# Worked Mutants of a Nanobody on a Mycobilin-Producing Heme Oxygenase

The surface covered here combines two textures: a helical stretch where leucines and phenylalanines sit among charged residues, and a neighbouring strand that offers valine side chains, acidic groups and exposed backbone. It belongs to a bacterial heme oxygenase of the mycobilin-producing kind, an enzyme that breaks down heme. The binder is a nanobody of 117 residues.

Target sequence: MIVVHTRLPIKEEFQEQFLKHLQKRSHDELSAMEGFEGISILKPLTVPHMLPNNTFVIETKWKDLESFLGYTRSEAFKKSHENLPPQEWFAGAASVEVFEA

Starting binder sequence: QVQLQESGGGLVQAGGSLRLSCKASGITSNIFYMTWYRQAPGKERELVALIFEGGSSATVDSVKGRFTISRDNVQNTVYLEMNNLKPEDTAVYYCNANQGGEGKDYWGQGTQVTVSS

Folding the sequences together gives this model.
Amino acid sequence: MIVVHTRLPIKEEFQEQFLKHLQKRSHDELSAMEGFEGISILKPLTVPHMLPNNTFVIETKWKDLESFLGYTRSEAFKKSHENLPPQEWFAGAASVEVFEA
Amino acid sequence: QVQLQESGGGLVQAGGSLRLSCKASGITSNIFYMTWYRQAPGKERELVALIFEGGSSATVDSVKGRFTISRDNVQNTVYLEMNNLKPEDTAVYYCNANQGGEGKDYWGQGTQVTVSS
């Protein structure tokens, strides 16, 4: 199983608006993709005496790496990336990490 | 339109090393990730390695510890460092780039790697 983390750094003042933006989005098209196994939205938590955390993580799970790459080549992927939040909300560049589980 | 040019293939003895390069040109929007695939005679094209724009990367188990993918964002070039080469690594190696979504997937012409025993 492949786990993909899409890391989205969001300025503190926009984090609640960003969460609402994510919660409004349907993932029906994503759920229909071959090899899709799940999605979770991880909200950053600042814990006393730990480093500040401003990064949301969209965690998707896939049967294999080819299934994820197939999604990135799909119309579903294109549509999910058409209505991005304002750039001013972002505290830094988005990034992607891939894990084996 | 993105164009990909592979180089660095050739003939090498088992245990040897090669460095493949893939230079991207004609870039008008971000490249989400680049990959290396390979195809041996009579076999299907298979994934070898992947690198995202931000530098996060992965290799398949059959080459883990022997192959390393990296990128130079200034030159828009992706590399595949291949070490401890084996005869079963003999294939045409293809570079691929994806800009995200349908119709945004681009392929090079391939470069031959031949590993003799």

Residues are numbered sequentially along each chain. On the target, the helical part runs from Leu65 to Phe77 and the strand from Ser95 to Glu100. In the starting model, binder residues Leu47 and Leu50 cover Leu65 and Leu69, Phe52 reaches Phe68, Val96 and Val98, and Lys64 pairs with Glu100.

Every structure and every verdict on binding below is computed, not measured, so whether any of these proteins really binds is unknown. Each mutant is compared with the parent sequence, meaning the best design so far.

## 1. N98Q + G101Q + E102N

Which direction does the predicted affinity for the target move with N98Q + G101Q + E102N, all in CDR3?

Downward, so the parent sequence stays. Gln98 gains a hydrogen bond and packing on target Thr72, where Asn98 made only slight contact. However, Gly101 and Glu102 lose their backbone hydrogen bonds to Thr72 and Arg73. Those losses may outweigh the gain, though the three substitutions cannot be separated.

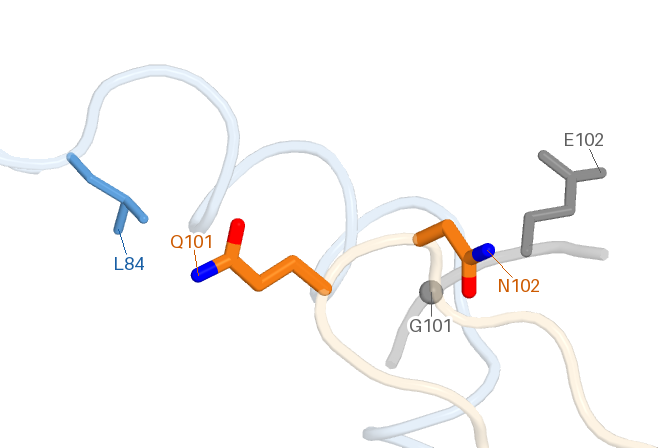
Close-up of G101Q and E102N, with the old binder laid onto the new pose: old side chains gray, new ones orange, and target residue Leu84 blue. Throughout, dashed lines are the polar contacts of just the one model drawn; the discussion ignores those that don't recur across predictions.

## 2. D105L

I wonder if you could help me understand the effect of D105L, in CDR3, on how well the binder is predicted to recognise the target.

Predicted recognition suffers badly, and the parent keeps Asp105. That residue packs on target Arg73 and forms a salt bridge with it. Leucine has no charge to offer the arginine, which probably explains the drop. The mutant's model is too uncertain to show what Leu105 touches instead.

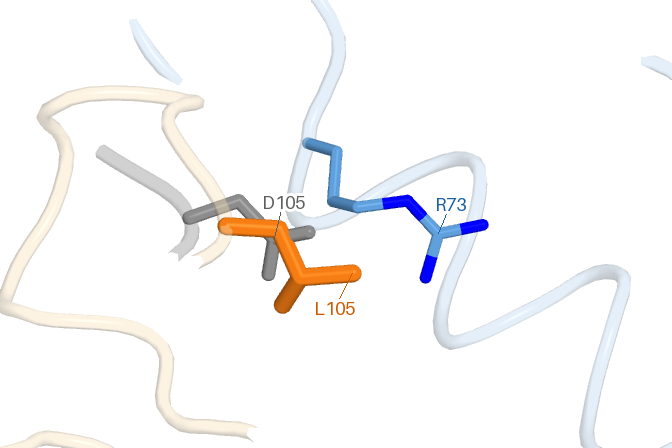
Close-up of D105L with target residue Arg73.

## 3. F52Y + N98H + G101W

After F52Y + N98H + G101W, how well is this binder expected to bind?

Probably far less well than before; the parent is unchanged. In the parent, CDR2 residue Phe52 packs on target Phe68, Val96 and Val98, while in CDR3 Asn98 makes slight contact and Gly101 holds Thr72 through its backbone. The mutant has no reliable modelled placement, so its contacts cannot be read and no single substitution can be blamed.

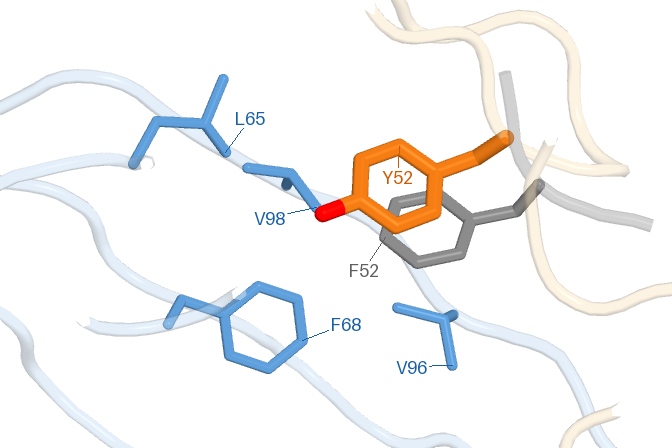
Close-up of F52Y with target residues Leu65, Phe68, Val96 and Val98.

## 4. Y33F

Which direction does the predicted affinity for the target move with Y33F, in CDR1?

Sharply downward, so Tyr33 stays. It packs on target Leu69 and Thr72 and also hydrogen-bonds to Thr72. Phenylalanine keeps the ring but lacks the hydroxyl, so losing that polar contact is the likely cause. The new model is not dependable enough to check.

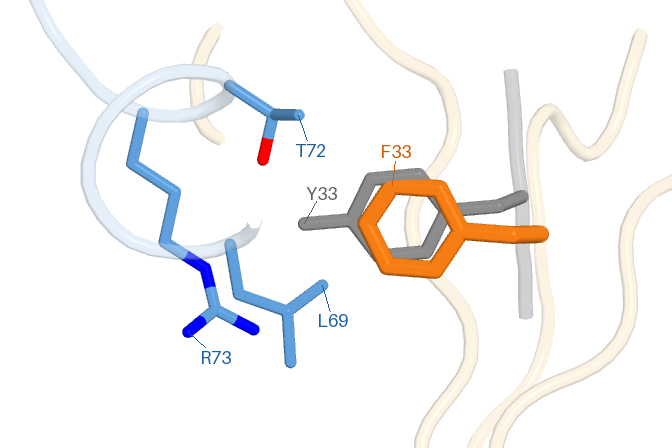
Close-up of Y33F with target residues Leu69, Thr72 and Arg73.

## 5. G101E

I wonder if you could help me understand the effect of G101E, in CDR3, on how well the binder is predicted to recognise the target.

Predicted recognition suffers, and Gly101 remains in the parent. The glycine's backbone hydrogen bond to target Thr72 disappears, while Glu101 makes only marginal contact with Lys78. Tyr33 gains a hydrogen bond to Arg73, and Glu102 is no longer close to the like-charged Glu75, yet neither change rescues the mutant. The lost backbone bond is a plausible reason.

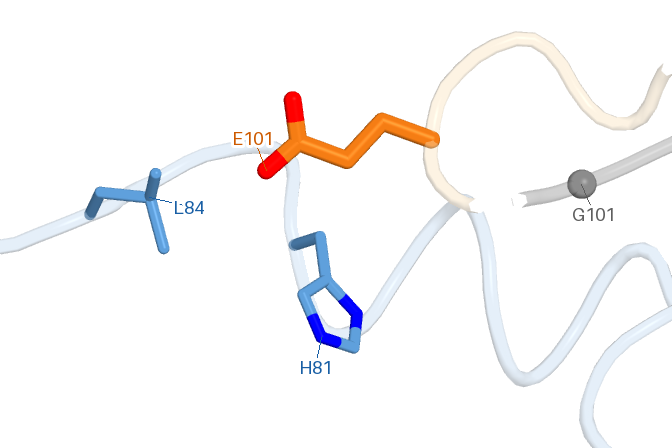
Close-up of G101E, with the old binder laid onto the new pose, and target residues His81 and Leu84.

## 6. N98F

After N98F, in CDR3, how well is this binder expected to bind?

Probably better than before, so Phe98 enters the parent sequence. Asn98 had only slight contact with target Thr72 and Arg73; Phe98 packs on both. The larger aromatic side chain probably covers more of this patch. The gain comes despite Phe32 losing its packing on Thr72 and Tyr37 losing its contacts with Glu66.

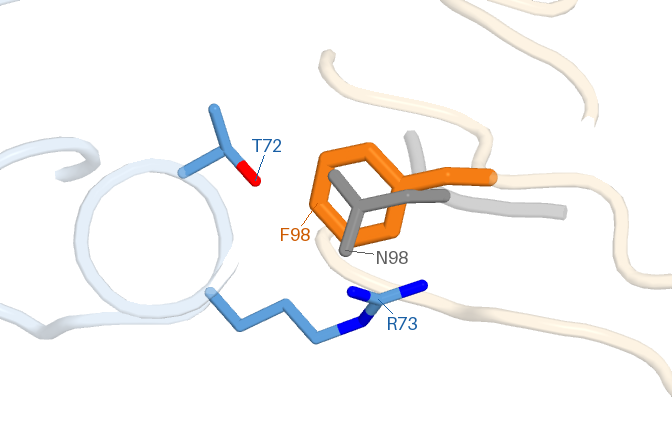
Close-up of N98F with target residues Thr72 and Arg73.

## 7. S56L

Which direction does the predicted affinity for the target move with S56L, in CDR2?

Steeply downward; the parent keeps Ser56. This serine packs on target Glu97, and its side chain hydrogen-bonds to the backbone of Val98. Leucine cannot make that bond, a likely reason for the fall. No trustworthy model of the mutant shows where Leu56 goes.

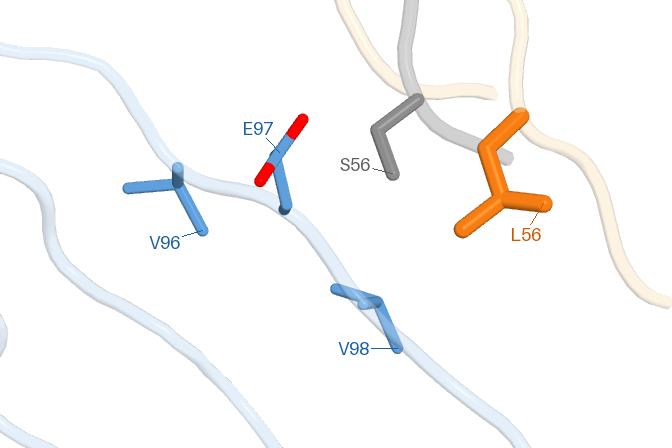
Close-up of S56L with target residues Val96, Glu97 and Val98.

## 8. F32Y

I wonder if you could help me understand the effect of F32Y, in CDR1, on how well the binder is predicted to recognise the target.

Predicted recognition improves, and Tyr32 is carried forward. Both the old phenylalanine and the new tyrosine pack on target Phe77 and Val96. The substitution adds a hydroxyl, but no new contact with the target appears, so the listed contacts do not explain the gain.

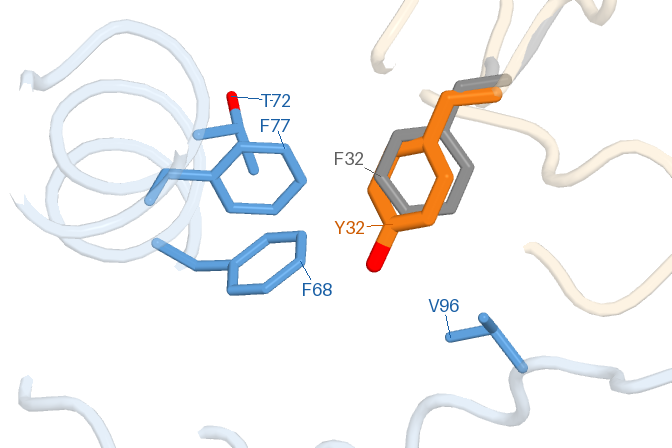
Close-up of F32Y with target residues Phe68, Thr72, Phe77 and Val96.

## 9. G54S + S57G + D105E

After G54S + S57G in CDR2 and D105E in CDR3, how well is this binder expected to bind?

Probably better than before, and all three substitutions join the parent. Gly54 had no lasting target contact, whereas the side chain of Ser54 hydrogen-bonds to the backbone of target Val96. Residue 57 stays at the edge of Val98, and Glu105 preserves the salt bridge with Arg73. The new serine bond may help, but the gain belongs to the set.

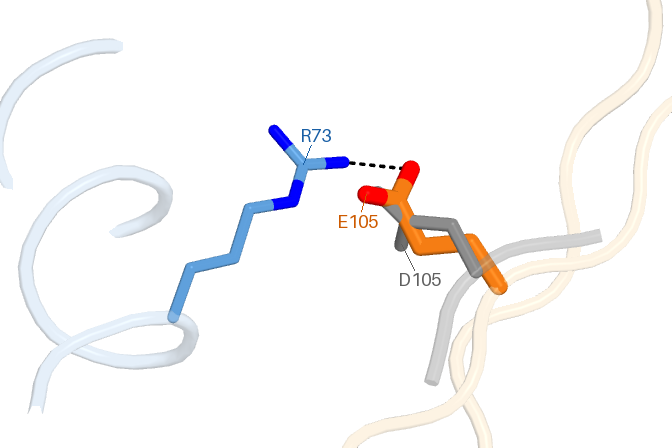
Close-up of D105E with target residue Arg73.

## 10. S54F

Which direction does the predicted affinity for the target move with S54F, in CDR2?

Far downward, so Ser54 stays. The serine's side-chain hydrogen bond to target Val96 gives way to one made by the backbone of Phe54. Ser56 also forms a backbone bond with Val96 but loses its packing on Glu97. A bulky, nonpolar ring probably suits this spot poorly, even with hydrogen bonds present.

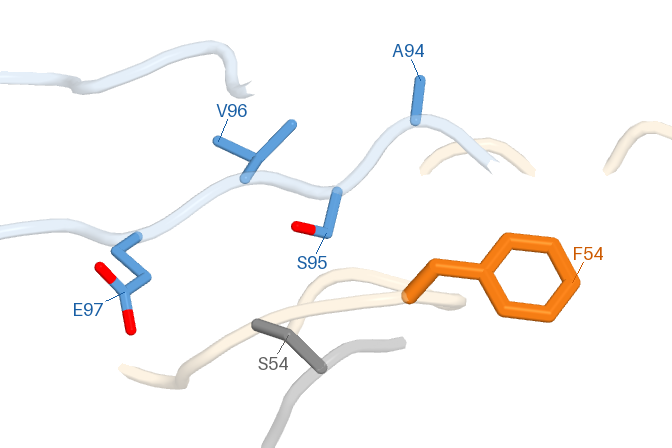
Close-up of S54F with target residues Ala94, Ser95, Val96 and Glu97.

## 11. Y32F + G57S + E105D

I wonder if you could help me understand the effect of Y32F + G57S + E105D on how well the binder is predicted to recognise the target.

Predicted recognition suffers, so the parent retains Tyr32, Gly57 and Glu105. These substitutions restore three starting residues. Yet Phe32 adds packing on target Thr72, Asp105 keeps the salt bridge with Arg73, and Tyr33 and Asn96 gain hydrogen bonds to Arg73. The contacts do not account for the decline, and it cannot be divided among the three.

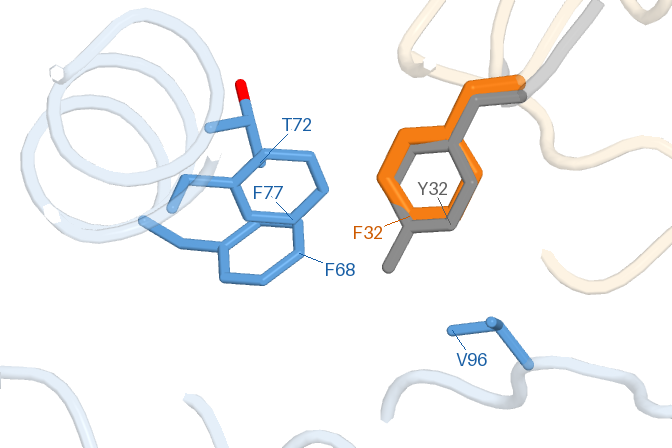
Close-up of Y32F with target residues Phe68, Thr72, Phe77 and Val96.

## 12. A58T + G100D + G103F

After A58T in CDR2 and G100D + G103F in CDR3, how well is this binder expected to bind?

Probably about as well as before; the parent is kept. Thr58 packs on target Leu65 and Val98 just as Ala58 did. Asp100 now packs on Phe77 and His81, and Phe103 reaches Arg73, Ser74, Phe77 and Lys78. Extra contact brings no clear predicted benefit, and the contacts do not say why.

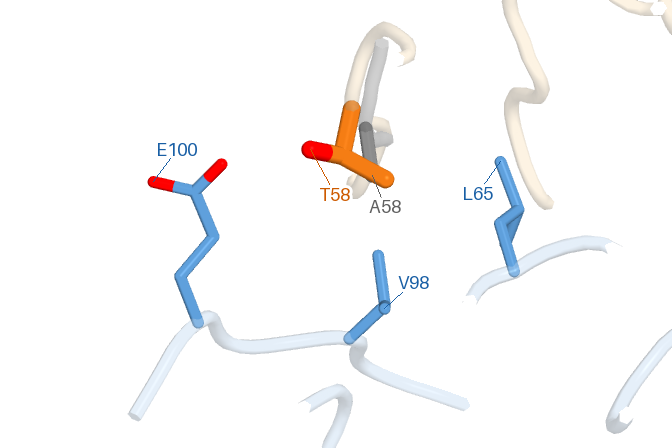
Close-up of A58T with target residues Leu65, Val98 and Glu100.

## 13. N30S + A58K + F98L

Which direction does the predicted affinity for the target move with N30S + A58K + F98L?

Strongly downward, and none of the three is adopted. Residue 30 has no lasting target contact either way. Lys58 gains a salt bridge with target Glu100, but Lys64 loses its packing there. Leu98 keeps Thr72 and gives up Arg73. Losing the aromatic ring at 98 may contribute, though this mutant cannot isolate it.

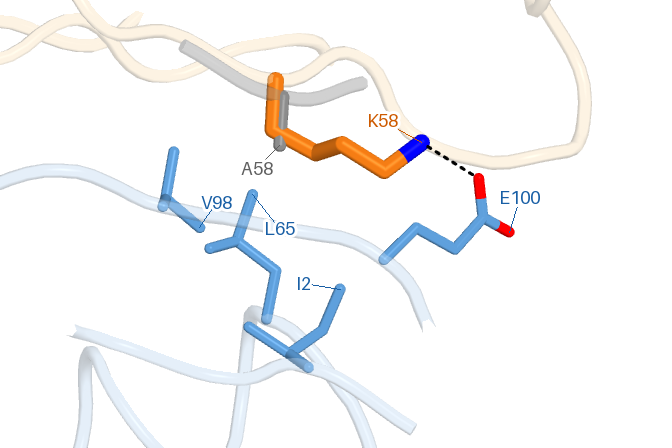
Close-up of A58K with target residues Ile2, Leu65, Val98 and Glu100.

## 14. S54N + E102R + E105D

I wonder if you could help me understand the effect of S54N + E102R + E105D on how well the binder is predicted to recognise the target.

Predicted recognition suffers, and the parent stands. Asn54 still hydrogen-bonds to the backbone of target Val96, Asp105 still pairs with Arg73, and residue 102 has no steady contact before or after. Tyr33 and Asn96 even gain hydrogen bonds to Arg73. Nothing in these contacts explains the loss, which the three substitutions share.

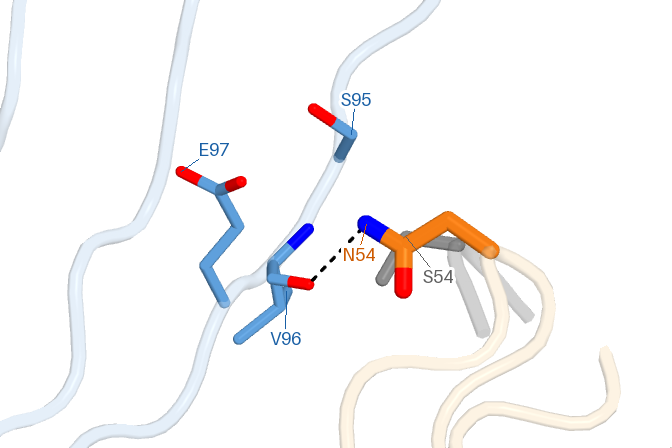
Close-up of S54N with target residues Ser95, Val96 and Glu97.

## 15. F98L

After F98L, in CDR3, how well is this binder expected to bind?

Probably less well than before, so Phe98 stays. The phenylalanine packs on target Thr72 and Arg73, but Leu98 retains only a slight touch on Thr72. Leucine is nonpolar too, so the smaller, non-aromatic side chain is the likely weakness.

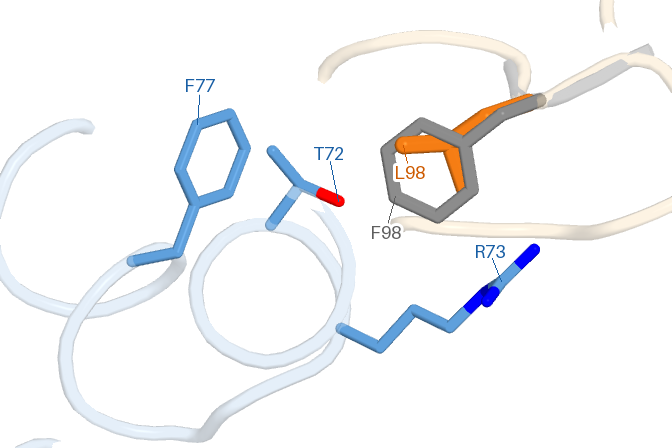
Close-up of F98L with target residues Thr72, Arg73 and Phe77.

## 16. G57Y

Which direction does the predicted affinity for the target move with G57Y, in CDR2?

Downward; the parent keeps Gly57. Despite its size, Tyr57 touches target Val98 no more than glycine did, and Lys64 loses its packing on Glu100. The bulk of tyrosine may disturb this edge of the interface without paying for itself.

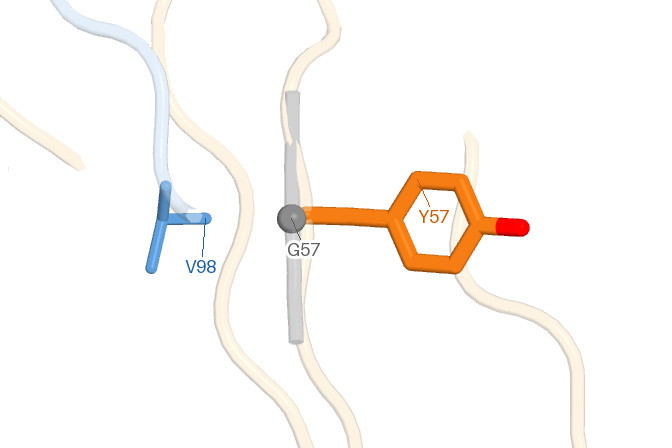
Close-up of G57Y with target residue Val98.

## 17. G103F

I wonder if you could help me understand the effect of G103F, in CDR3, on how well the binder is predicted to recognise the target.

Predicted recognition looks essentially the same, and Gly103 remains. The glycine has no steady target contact, while Phe103 packs on Arg73, Ser74, Phe77 and Lys78. Why so much added packing yields no predicted gain is not evident from the contacts.

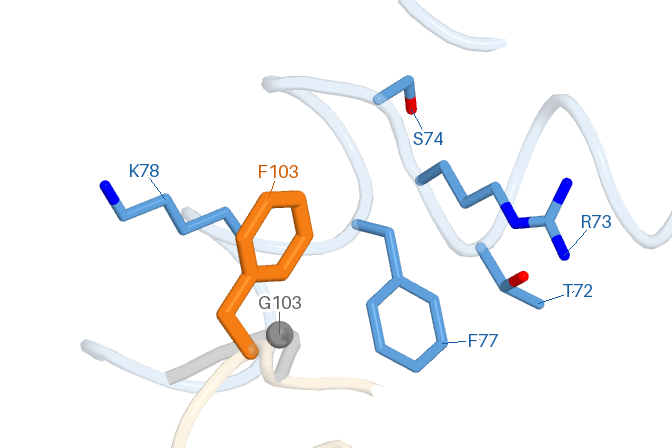
Close-up of G103F with target residues Thr72, Arg73, Ser74, Phe77 and Lys78.

## 18. G100D

After G100D, in CDR3, how well is this binder expected to bind?

Probably about as well as before, so the parent keeps Gly100. Its slight contact with target Phe77 becomes fuller packing by Asp100. An acidic side chain has no special attraction to a phenylalanine ring, which may be why the extra contact counts for little.

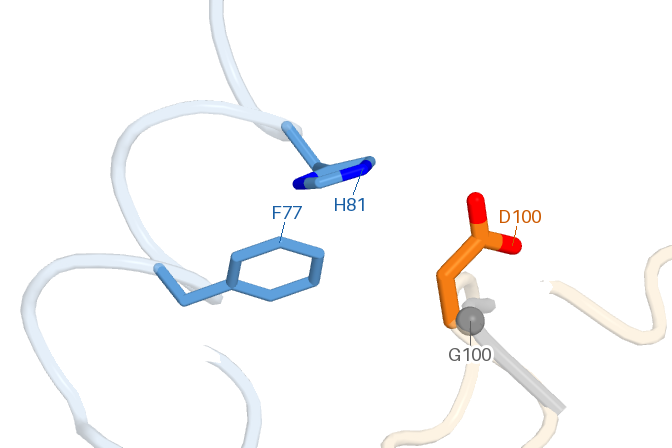
Close-up of G100D with target residues Phe77 and His81.

## 19. S56L

Which direction does the predicted affinity for the target move with S56L, now tried in the newer parent sequence?

Steeply downward again, and Ser56 stays. The parent still has this serine packing on target Glu97 and hydrogen-bonding through its side chain to the backbone of Val98. As in the earlier background, leucine's inability to make that bond is the probable cause, but the mutant's placement is too uncertain to confirm it.

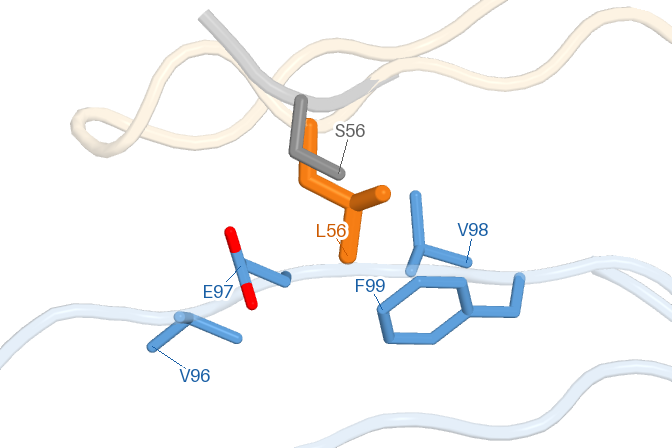
Close-up of S56L, with the variant laid onto the earlier design's pose, and target residues Val96, Glu97, Val98 and Phe99.

## The best design and what this target wants

The best design is the parent that emerged from G54S + S57G + D105E, which also carries N98F and F32Y. It is predicted to bind far better than the start.

Final binder sequence: QVQLQESGGGLVQAGGSLRLSCKASGITSNIYYMTWYRQAPGKERELVALIFESGSGATVDSVKGRFTISRDNVQNTVYLEMNNLKPEDTAVYYCNAFQGGEGKEYWGQGTQVTVSS

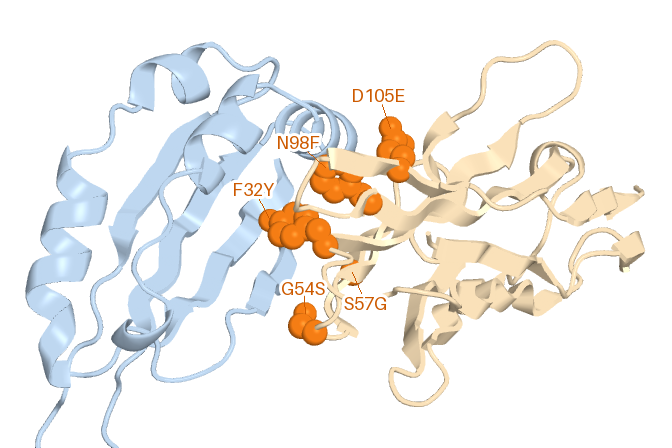
The whole final complex, target pale blue and binder pale orange, with side chains that differ from the start as orange spheres.

Against the helical surface, the predictions favor a tyrosine at 33, with both ring and hydroxyl, and a large aromatic at 98 over Thr72 and Arg73. Position 105 needs an acid facing Arg73; Glu and Asp both keep the salt bridge, and Glu's apparent edge was seen only alongside other changes. Tyrosine is favored at 32, for reasons the contacts leave open.

Along the strand, position 56 wants serine, and 54 favors a small polar residue, though the case for serine over glycine or asparagine rests on combined changes. Leu47, Leu50 and Phe52 supply nonpolar cover and Lys64 pairs with Glu100; none was tested alone.

What to avoid, on these predictions, is leucine at 56, 98 or 105, an aromatic at 54 or 57, and glutamate in place of Gly101. Filling positions 100 or 103 adds contact without clear benefit: more touching is not, by itself, better predicted binding.